Student: The target is a core-binding (CB) domain-containing protein from Cyanophyceae, or possibly one domain of it: MATDAFRKEFETYLAQFENYLLTRLRLGTVRQHMAVIRMLIDYLCWDCQVAGFSQIKRGMVCSKFRRWHCGHTGDLESQVKTSVKKFFMYLIECHQIPIGQDVIKGLEIKLKSRGEAQN

The starting antibody Fv is: VH: QVQLVQSGAEVKKPGASVKLSCKASGFTFTDSAISWVRQAPGQGLEWMGEIDLEKDRTNYAQKFQGRVTITADTSTSTAYMELSSLRSEDTAVYYCARLLQVEDIDLAFGTALYFDSWGQGTLVTVSS VL: DIQMTQSPSSLSASVGDKVTITCHASQGLMKLLAWYQQKPGKAPKPLIYAASKLESGVPSRFSGGGSGADYTLTISSLQPEDFATYYCQQNLILPFTFGQGTKVEIK

Folding the sequences together gives this model.
Amino acid sequence: MATDAFRKEFETYLAQFENYLLTRLRLGTVRQHMAVIRMLIDYLCWDCQVAGFSQIKRGMVCSKFRRWHCGHTGDLESQVKTSVKKFFMYLIECHQIPIGQDVIKGLEIKLKSRGEAQN
Amino acid sequence: QVQLVQSGAEVKKPGASVKLSCKASGFTFTDSAISWVRQAPGQGLEWMGEIDLEKDRTNYAQKFQGRVTITADTSTSTAYMELSSLRSEDTAVYYCARLLQVEDIDLAFGTALYFDSWGQGTLVTVSS
Amino acid sequence: DIQMTQSPSSLSASVGDKVTITCHASQGLMKLLAWYQQKPGKAPKPLIYAASKLESGVPSRFSGGGSGADYTLTISSLQPEDFATYYCQQNLILPFTFGQGTKVEIK
């Protein structure tokens, strides 16, 4: 099935990404990032029927998945965005995967001027 | 003033083991990661493994898994590398090196790692 | 494991020449690459980290660049003390791997 092939490819890169994180981060932090990304692939394949990296849209990740994940886990929006952005940038930079720049922009944590709350 | 001082040259027979030392000074040893890198005569550099005291982990290159053991004594700020079942192909200069982690650079969500300080090297000769 | 291939393996140059050494990785590195200089009988010495950042005390004639899988070390005006072997090293994932080295010799 097209979603099965995509999931297998995604999981292959996820295993490589875990090795990248383990090279530089503590195990607890690695586990936190990996938990977010494992839920993301389930969401993309099951709820969005995504069958390729180019089918990932900003709304799927930056709105729908983020709200769903935060609602189920209680994780902060910034934590979810950070984990997903780390993974997508890894895919782009290390493996030339075509993740849209609008998706990446939707994952940025915007800083406000001094005196305003971030998030 | 970061310094790594290694033990002296060794001559070993095939099948023996060698244990090399690397004494650190000028930095907080327990916050550091020390790697061992070897260089056969006329050859390039080959990473063997590390001990990361800050993260309490050891990692070995697959090629050396089962033959190499990297340890540390925090009371003397000394890292050790033991290589067993020596072969003539293990003849090399063995370096210890501190892995420095640099954050807050223009990297996408990453940190740079590099070997900022190296010991002087220890020649291990394996011959019958 | 990430394969690292340097080019050229050796070169001959004169004092004052511009020298460029390239390093190709088997995948993108996110600029997580360092350069080292090694003289005969000595330990390697760091020159560049994070692809382009100069280590403290390294002369400004050394520069690094590149992105993705392809990186360069440039010496703008070669000096007598620059005749050495140069290694690139990826620090994206374990095991860390080095290029095979580029020997820069007096012409």

Tutor: All structures here, and all verdicts on whether a swap strengthens, weakens or maintains binding, are computed rather than measured.

Student: Numbering sequentially along each chain, the first candidate is heavy-chain Lys55Asp with light-chain Leu29Tyr/Leu32Asp. Lys55 rests on target Leu25, Leu29 has no lasting contact, and Leu32 grazes target Tyr20 and Arg24. What happens?

Tutor: Predicted affinity decreases sharply, and no reliable binding arrangement emerges. The cause could be any of the three swaps, so the starting design remains the template.

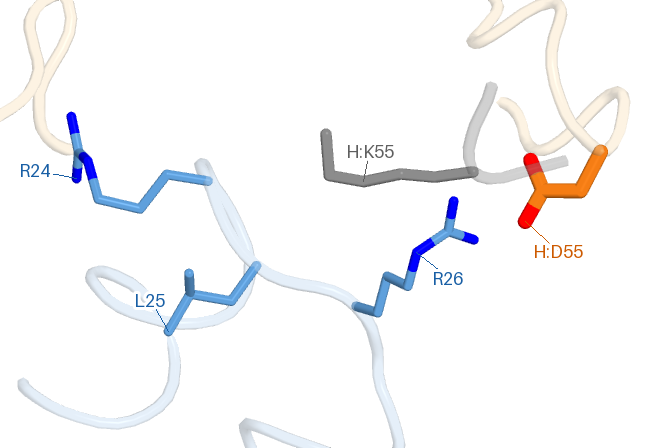
Heavy-chain Lys55Asp, overlaid on the earlier pose near target Arg24, Leu25 and Arg26, with the old side chain gray, the new one orange and target residues blue. These views use one predicted model apiece and draw its polar contacts as dashes; some don't hold up in repeat predictions, and the text doesn't count them.

Student: What about light-chain Met30Phe? This CDR-L1 methionine lies against target Tyr20, Tyr90, Glu93 and Cys94.

Tutor: It is predicted to be very harmful, with no dependable placement on the target. A flexible methionine can probably bend between these helical residues where a rigid ring cannot.

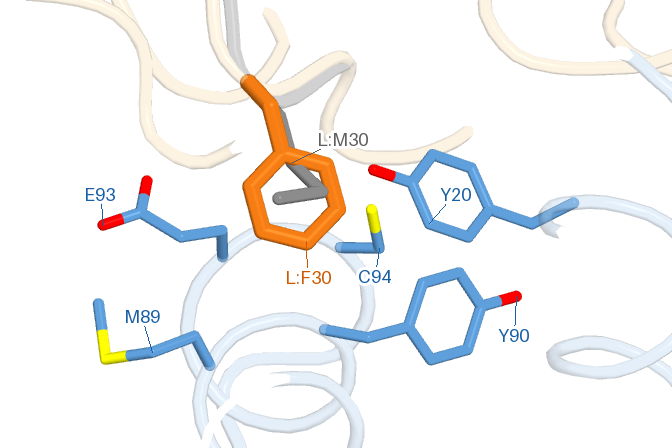
Light-chain Met30Phe, overlaid on the earlier pose beside target Tyr20, Met89, Tyr90, Glu93 and Cys94.

Student: Next is heavy-chain Phe109His with light-chain Gly28Asp/Phe96Leu. Phe109 touches target Lys85, Lys86 and Met89, Gly28 hydrogen-bonds backbone to backbone with target Cys94, and Phe96 leans on target Thr23.

Tutor: This candidate badly underperforms in silico, and its position on the target is uncertain. Three contacting residues change together, so none can be singled out.

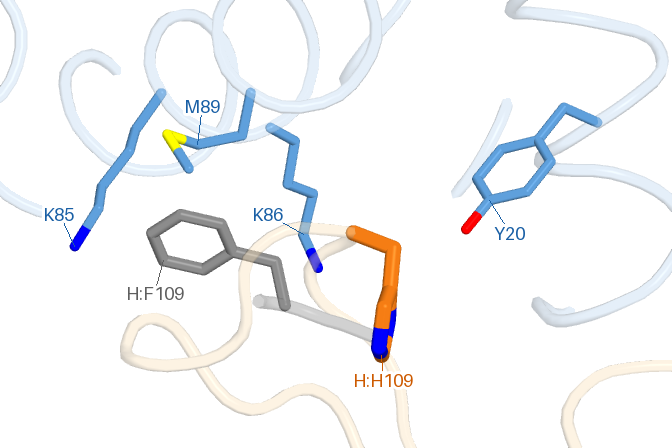
Heavy-chain Phe109His with target Tyr20, Lys85, Lys86 and Met89.

Student: And light-chain Leu94Lys, in CDR-L3? The leucine makes a backbone hydrogen bond with target Thr23.

Tutor: Predicted affinity increases, and this becomes the template. Lys94 keeps that bond, adds a backbone hydrogen bond with target Asn19 and settles against Thr23. A long side chain with a polar tip may suit these polar neighbors better. Meanwhile, heavy-chain Phe109 trades target Lys85 and Met89 for Tyr20, and heavy-chain Arg57 meets target Leu22.

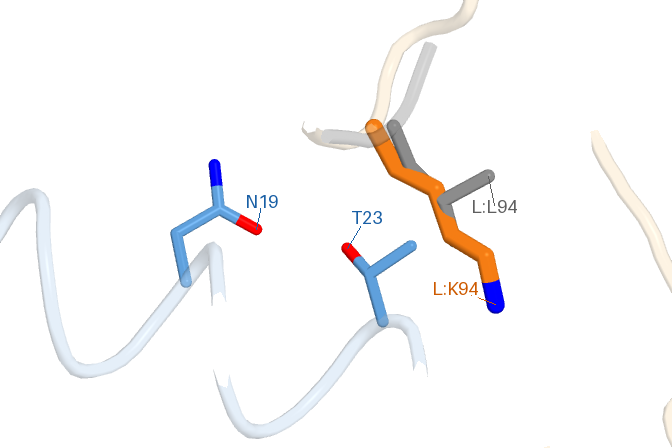
Light-chain Leu94Lys with target Asn19 and Thr23.

Student: Next door, light-chain Ile93 sits against target Asn19 and Tyr20. How does Ile93Met fare?

Tutor: The swap is computed to be favorable and joins Lys94 in the template. Methionine keeps those neighbors and also reaches target Tyr90, probably because it is longer and unbranched.

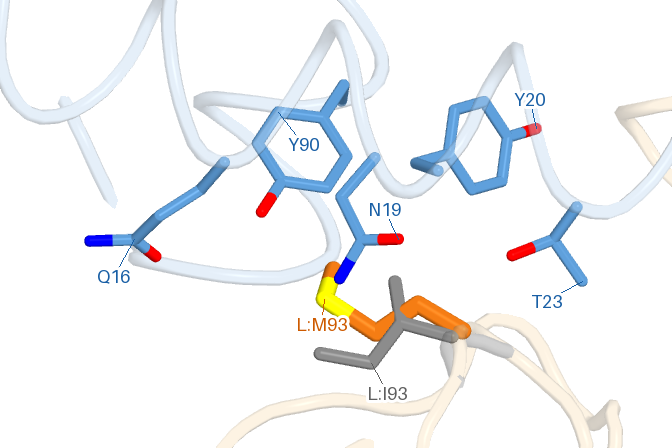
Light-chain Ile93Met with target Gln16, Asn19, Tyr20, Thr23 and Tyr90.

Student: Now heavy-chain Asp106Ser/Phe109Leu with light-chain Asn91Asp. Asp106 has no consistent contact, Phe109 lies on target Tyr20, and Asn91 has a backbone hydrogen bond with target Arg24.

Tutor: The combination outperforms the template in silico, and all three swaps carry forward. Ser106 still has no stable partner, but Leu109 nestles among target Tyr20, Leu21, Arg24 and Lys86, and Asp91 adds a salt bridge to Arg24. Heavy-chain Thr111 and Leu113 also engage that arginine, while heavy-chain Lys55 and Arg57 lose some packing. Enclosing Arg24 and pairing its charge plausibly helps, though this candidate cannot apportion the credit.

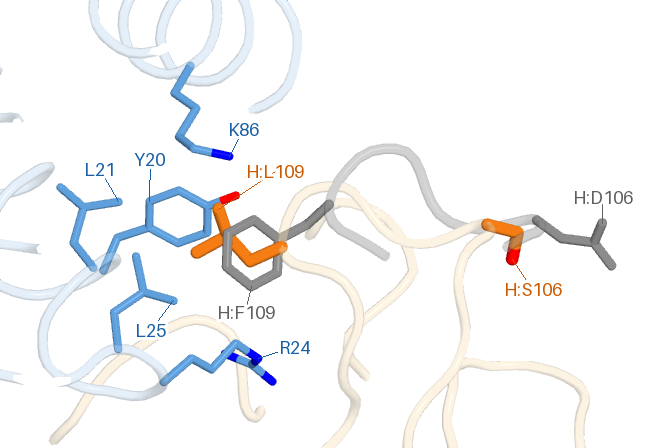
Heavy-chain Asp106Ser/Phe109Leu with target Tyr20, Leu21, Arg24, Leu25 and Lys86.

Student: What of heavy-chain Leu113Phe with light-chain Asp91Pro/Met93Ile? Leu113 presses on target Arg24, Asp91 bonds to it by backbone and charge, and Met93 contacts target Asn19, Tyr20 and Tyr90.

Tutor: Predicted affinity decreases steeply. Phe113 still touches Arg24, but Pro91 loses both the hydrogen bond and the salt bridge, and Ile93 retains only Tyr20. Heavy-chain Leu109 and Thr111 shed contacts too. A looser hold on Arg24 is a likely contributor, though no swap is isolated.

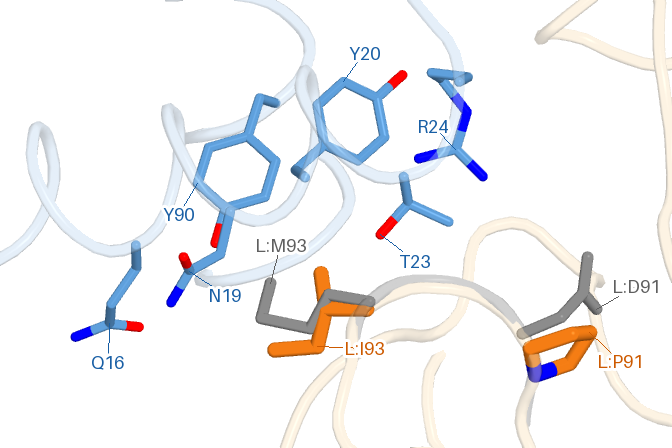
Light-chain Asp91Pro/Met93Ile with target Gln16, Asn19, Tyr20, Thr23, Arg24 and Tyr90.

Student: Light-chain Leu92 touches target Tyr20 and Cys94 and has a backbone hydrogen bond with Arg24. What does Leu92Gln do?

Tutor: It is predicted to be harmful. Glutamine keeps Tyr20 and the hydrogen bond but loses Cys94, and neighboring Met93 comes off both target tyrosines. A polar amide seems a poor match for this largely nonpolar patch.

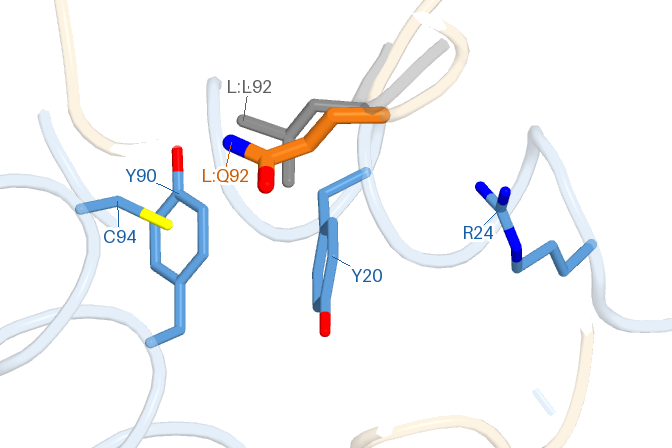
Light-chain Leu92Gln with target Tyr20, Arg24, Tyr90 and Cys94.

Student: Then comes heavy-chain Leu109Tyr with light-chain Gly28Phe/Leu32Phe. Leu109 sits among target Tyr20, Leu21, Arg24 and Lys86, Gly28 bonds to the backbone of target Cys94, and Leu32 now rests on Arg24.

Tutor: The set is computed to be unfavorable. Tyr109 leaves that site to hydrogen-bond with target Glu93. Phe28 gives up the backbone bond and lies against target Cys94 and Gln96, while Phe32 touches Tyr20 and Arg24. Heavy-chain Thr111 loses its bonds to Arg24. The added bulk may shift the binder, but the rings cannot be judged separately.

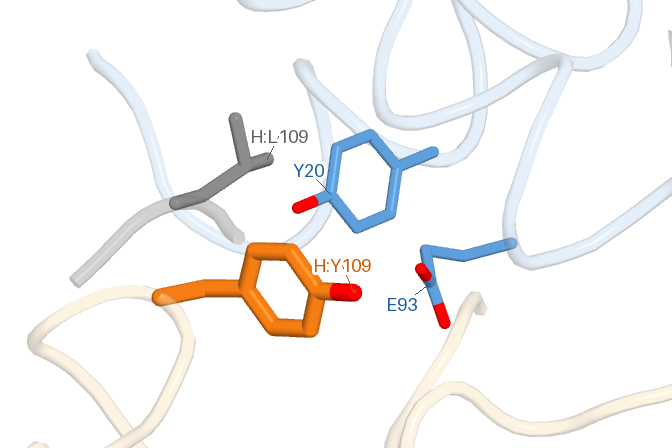
Heavy-chain Leu109Tyr near target Tyr20 and Glu93, with the old binder overlaid on the new pose.

Student: And heavy-chain Leu109Phe alone, from that same site among target Tyr20, Leu21, Arg24 and Lys86?

Tutor: Restoring the original residue underperforms in silico. Phenylalanine keeps Tyr20 and Lys86 but misses Leu21 and Arg24, and light-chain Met30 loses target Tyr90. New contacts from heavy-chain Lys55 and Arg57 don't make up for it. This isolates leucine's advantage in this template, probably a compact shape that fits more snugly.

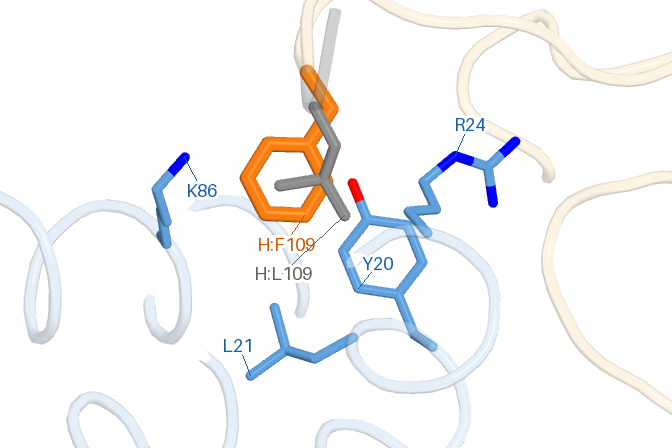
Heavy-chain Leu109Phe with target Tyr20, Leu21, Arg24 and Lys86.

Student: Heavy-chain Thr111, in CDR-H3, hydrogen-bonds to target Arg24 through both backbone and side chain. How about Thr111Asp?

Tutor: Predicted affinity decreases. Only the backbone bond survives, and no salt bridge forms. Aspartate may pay the cost of shedding water without being placed to pair with the arginine.

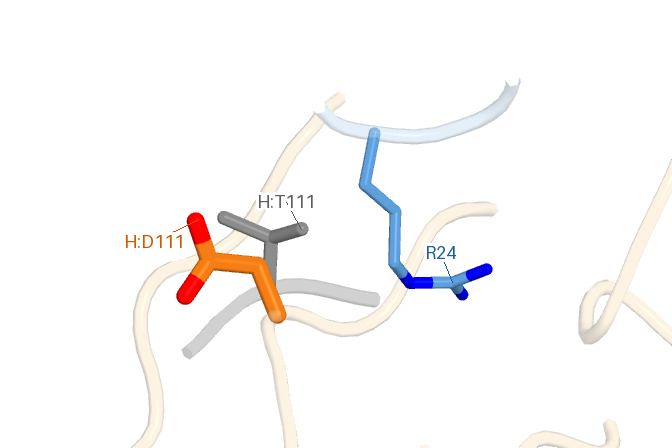
Heavy-chain Thr111Asp with target Arg24.

Student: Heavy-chain Leu113 also lies against target Arg24. What follows from Leu113Trp?

Tutor: It is computed to be strongly unfavorable, leaving no trustworthy model of the complex. The large indole may not fit the crowded space around the arginine.

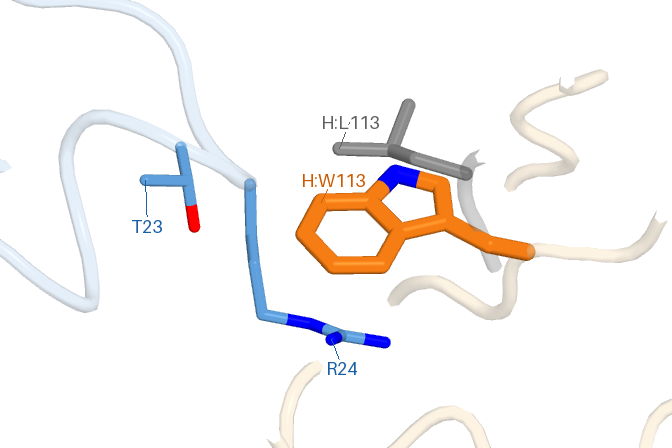
Heavy-chain Leu113Trp with target Thr23 and Arg24.

Student: What about light-chain Leu92Pro, replacing the leucine that contacts target Tyr20 and Cys94 and bonds to Arg24?

Tutor: That is predicted to be severely harmful. Proline keeps Tyr20 but loses Cys94, and the backbone bond moves to target Thr23. Light-chain Gly28 also loses its bond with Cys94, and new hydrogen bonds elsewhere don't compensate. Like glutamine, proline fails to preserve leucine's packing, and its ring probably reshapes the loop as well.

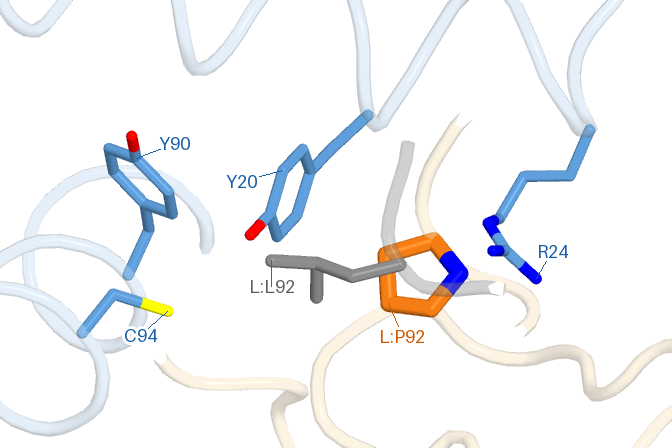
Light-chain Leu92Pro with target Tyr20, Arg24, Tyr90 and Cys94.

Student: And heavy-chain Thr111Ser, given threonine's backbone and side-chain bonds to target Arg24?

Tutor: It is predicted to be harmless, with no clear gain, so the template keeps threonine. Serine retains only the backbone bond, just as aspartate does. The side-chain bond therefore looks dispensable, and aspartate's penalty more likely comes from its charge or shape.

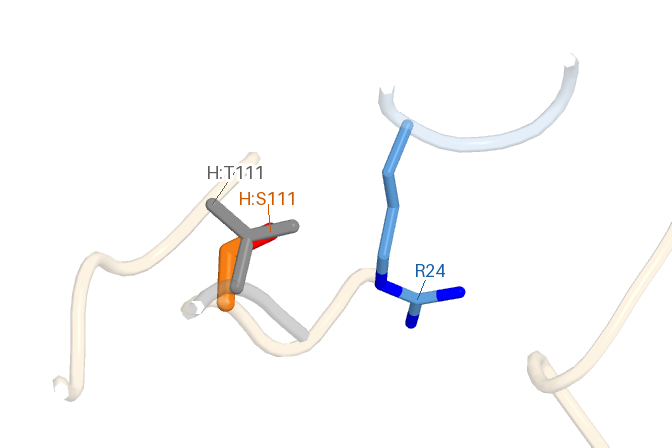
Heavy-chain Thr111Ser with target Arg24.

Student: How does heavy-chain Leu109Glu do, where leucine meets target Tyr20, Leu21, Arg24 and Lys86?

Tutor: The swap is computed to be unfavorable. Glutamate hydrogen-bonds to Tyr20 and touches Arg24, but loses Leu21 and Lys86 and forms no salt bridge. Despite its basic residues, the site seems to prefer compact, nonpolar packing.

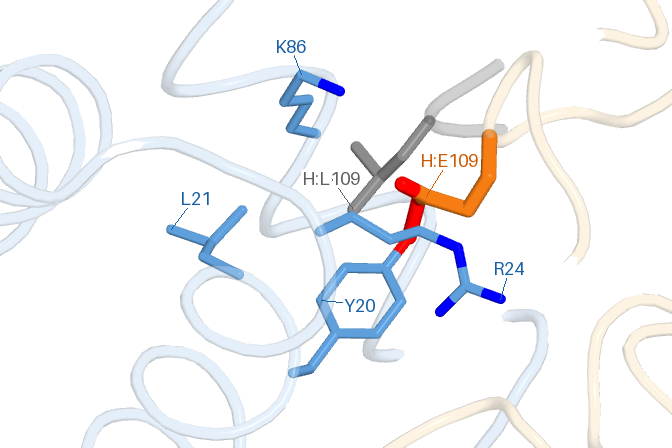
Heavy-chain Leu109Glu with target Tyr20, Leu21, Arg24 and Lys86.

Student: Heavy-chain Lys55, in CDR-H2, now only brushes target Arg24, Leu25 and Arg26. What about Lys55Trp?

Tutor: Predicted affinity decreases greatly, and no credible binding arrangement appears. Lysine's faint contacts don't explain so large an effect.

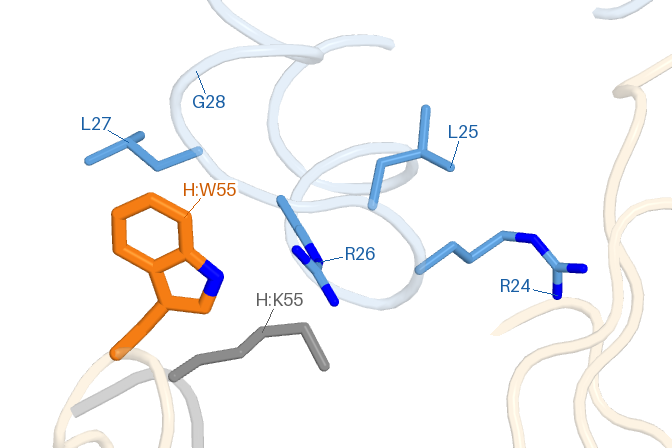
Heavy-chain Lys55Trp with target Arg24, Leu25, Arg26, Leu27 and Gly28.

Student: Which design comes out best overall?

Tutor: The template carrying heavy-chain Asp106Ser/Phe109Leu and light-chain Asn91Asp/Ile93Met/Leu94Lys. It far outperforms the starting design in silico, and its interface is predicted with confidence. Its sequence is: VH: QVQLVQSGAEVKKPGASVKLSCKASGFTFTDSAISWVRQAPGQGLEWMGEIDLEKDRTNYAQKFQGRVTITADTSTSTAYMELSSLRSEDTAVYYCARLLQVEDISLALGTALYFDSWGQGTLVTVSS VL: DIQMTQSPSSLSASVGDKVTITCHASQGLMKLLAWYQQKPGKAPKPLIYAASKLESGVPSRFSGGGSGADYTLTISSLQPEDFATYYCQQDLMKPFTFGQGTKVEIK

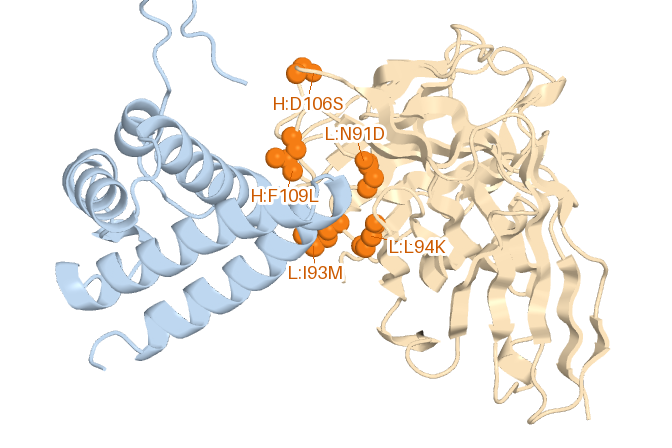
The whole final complex, with the target pale blue, the binder pale orange and side chains that differ from the start as orange spheres.

Student: So what does this target want from a binder?

Tutor: The predictions favor surrounding target Arg24. Light-chain Asp91 supplies the opposite charge, heavy-chain Thr111 or Ser111 offers a small neutral residue with a backbone bond, and leucines at heavy-chain 109 and 113 and light-chain 32 supply packing.

For the helical patch of target Tyr20, Tyr90 and Cys94, they favor nonpolar, nonaromatic side chains: light-chain Met30, Leu92 and Met93, with Gly28 bonding to the Cys94 backbone. Light-chain Lys94 suits target Asn19 and Thr23. Light-chain Phe96 on Thr23, heavy-chain Glu54 pairing with target Arg26, and heavy-chain Arg57 bonding to the backbone of target Leu22 round out the modelled interface, though none is tested alone.

The predictions disfavor bulky rings at light-chain 30 and heavy-chain 55, 109 and 113, and glutamine or proline at light-chain 92. They also disfavor acids at heavy-chain 109 and 111, where being near the arginine is not enough to make a salt bridge.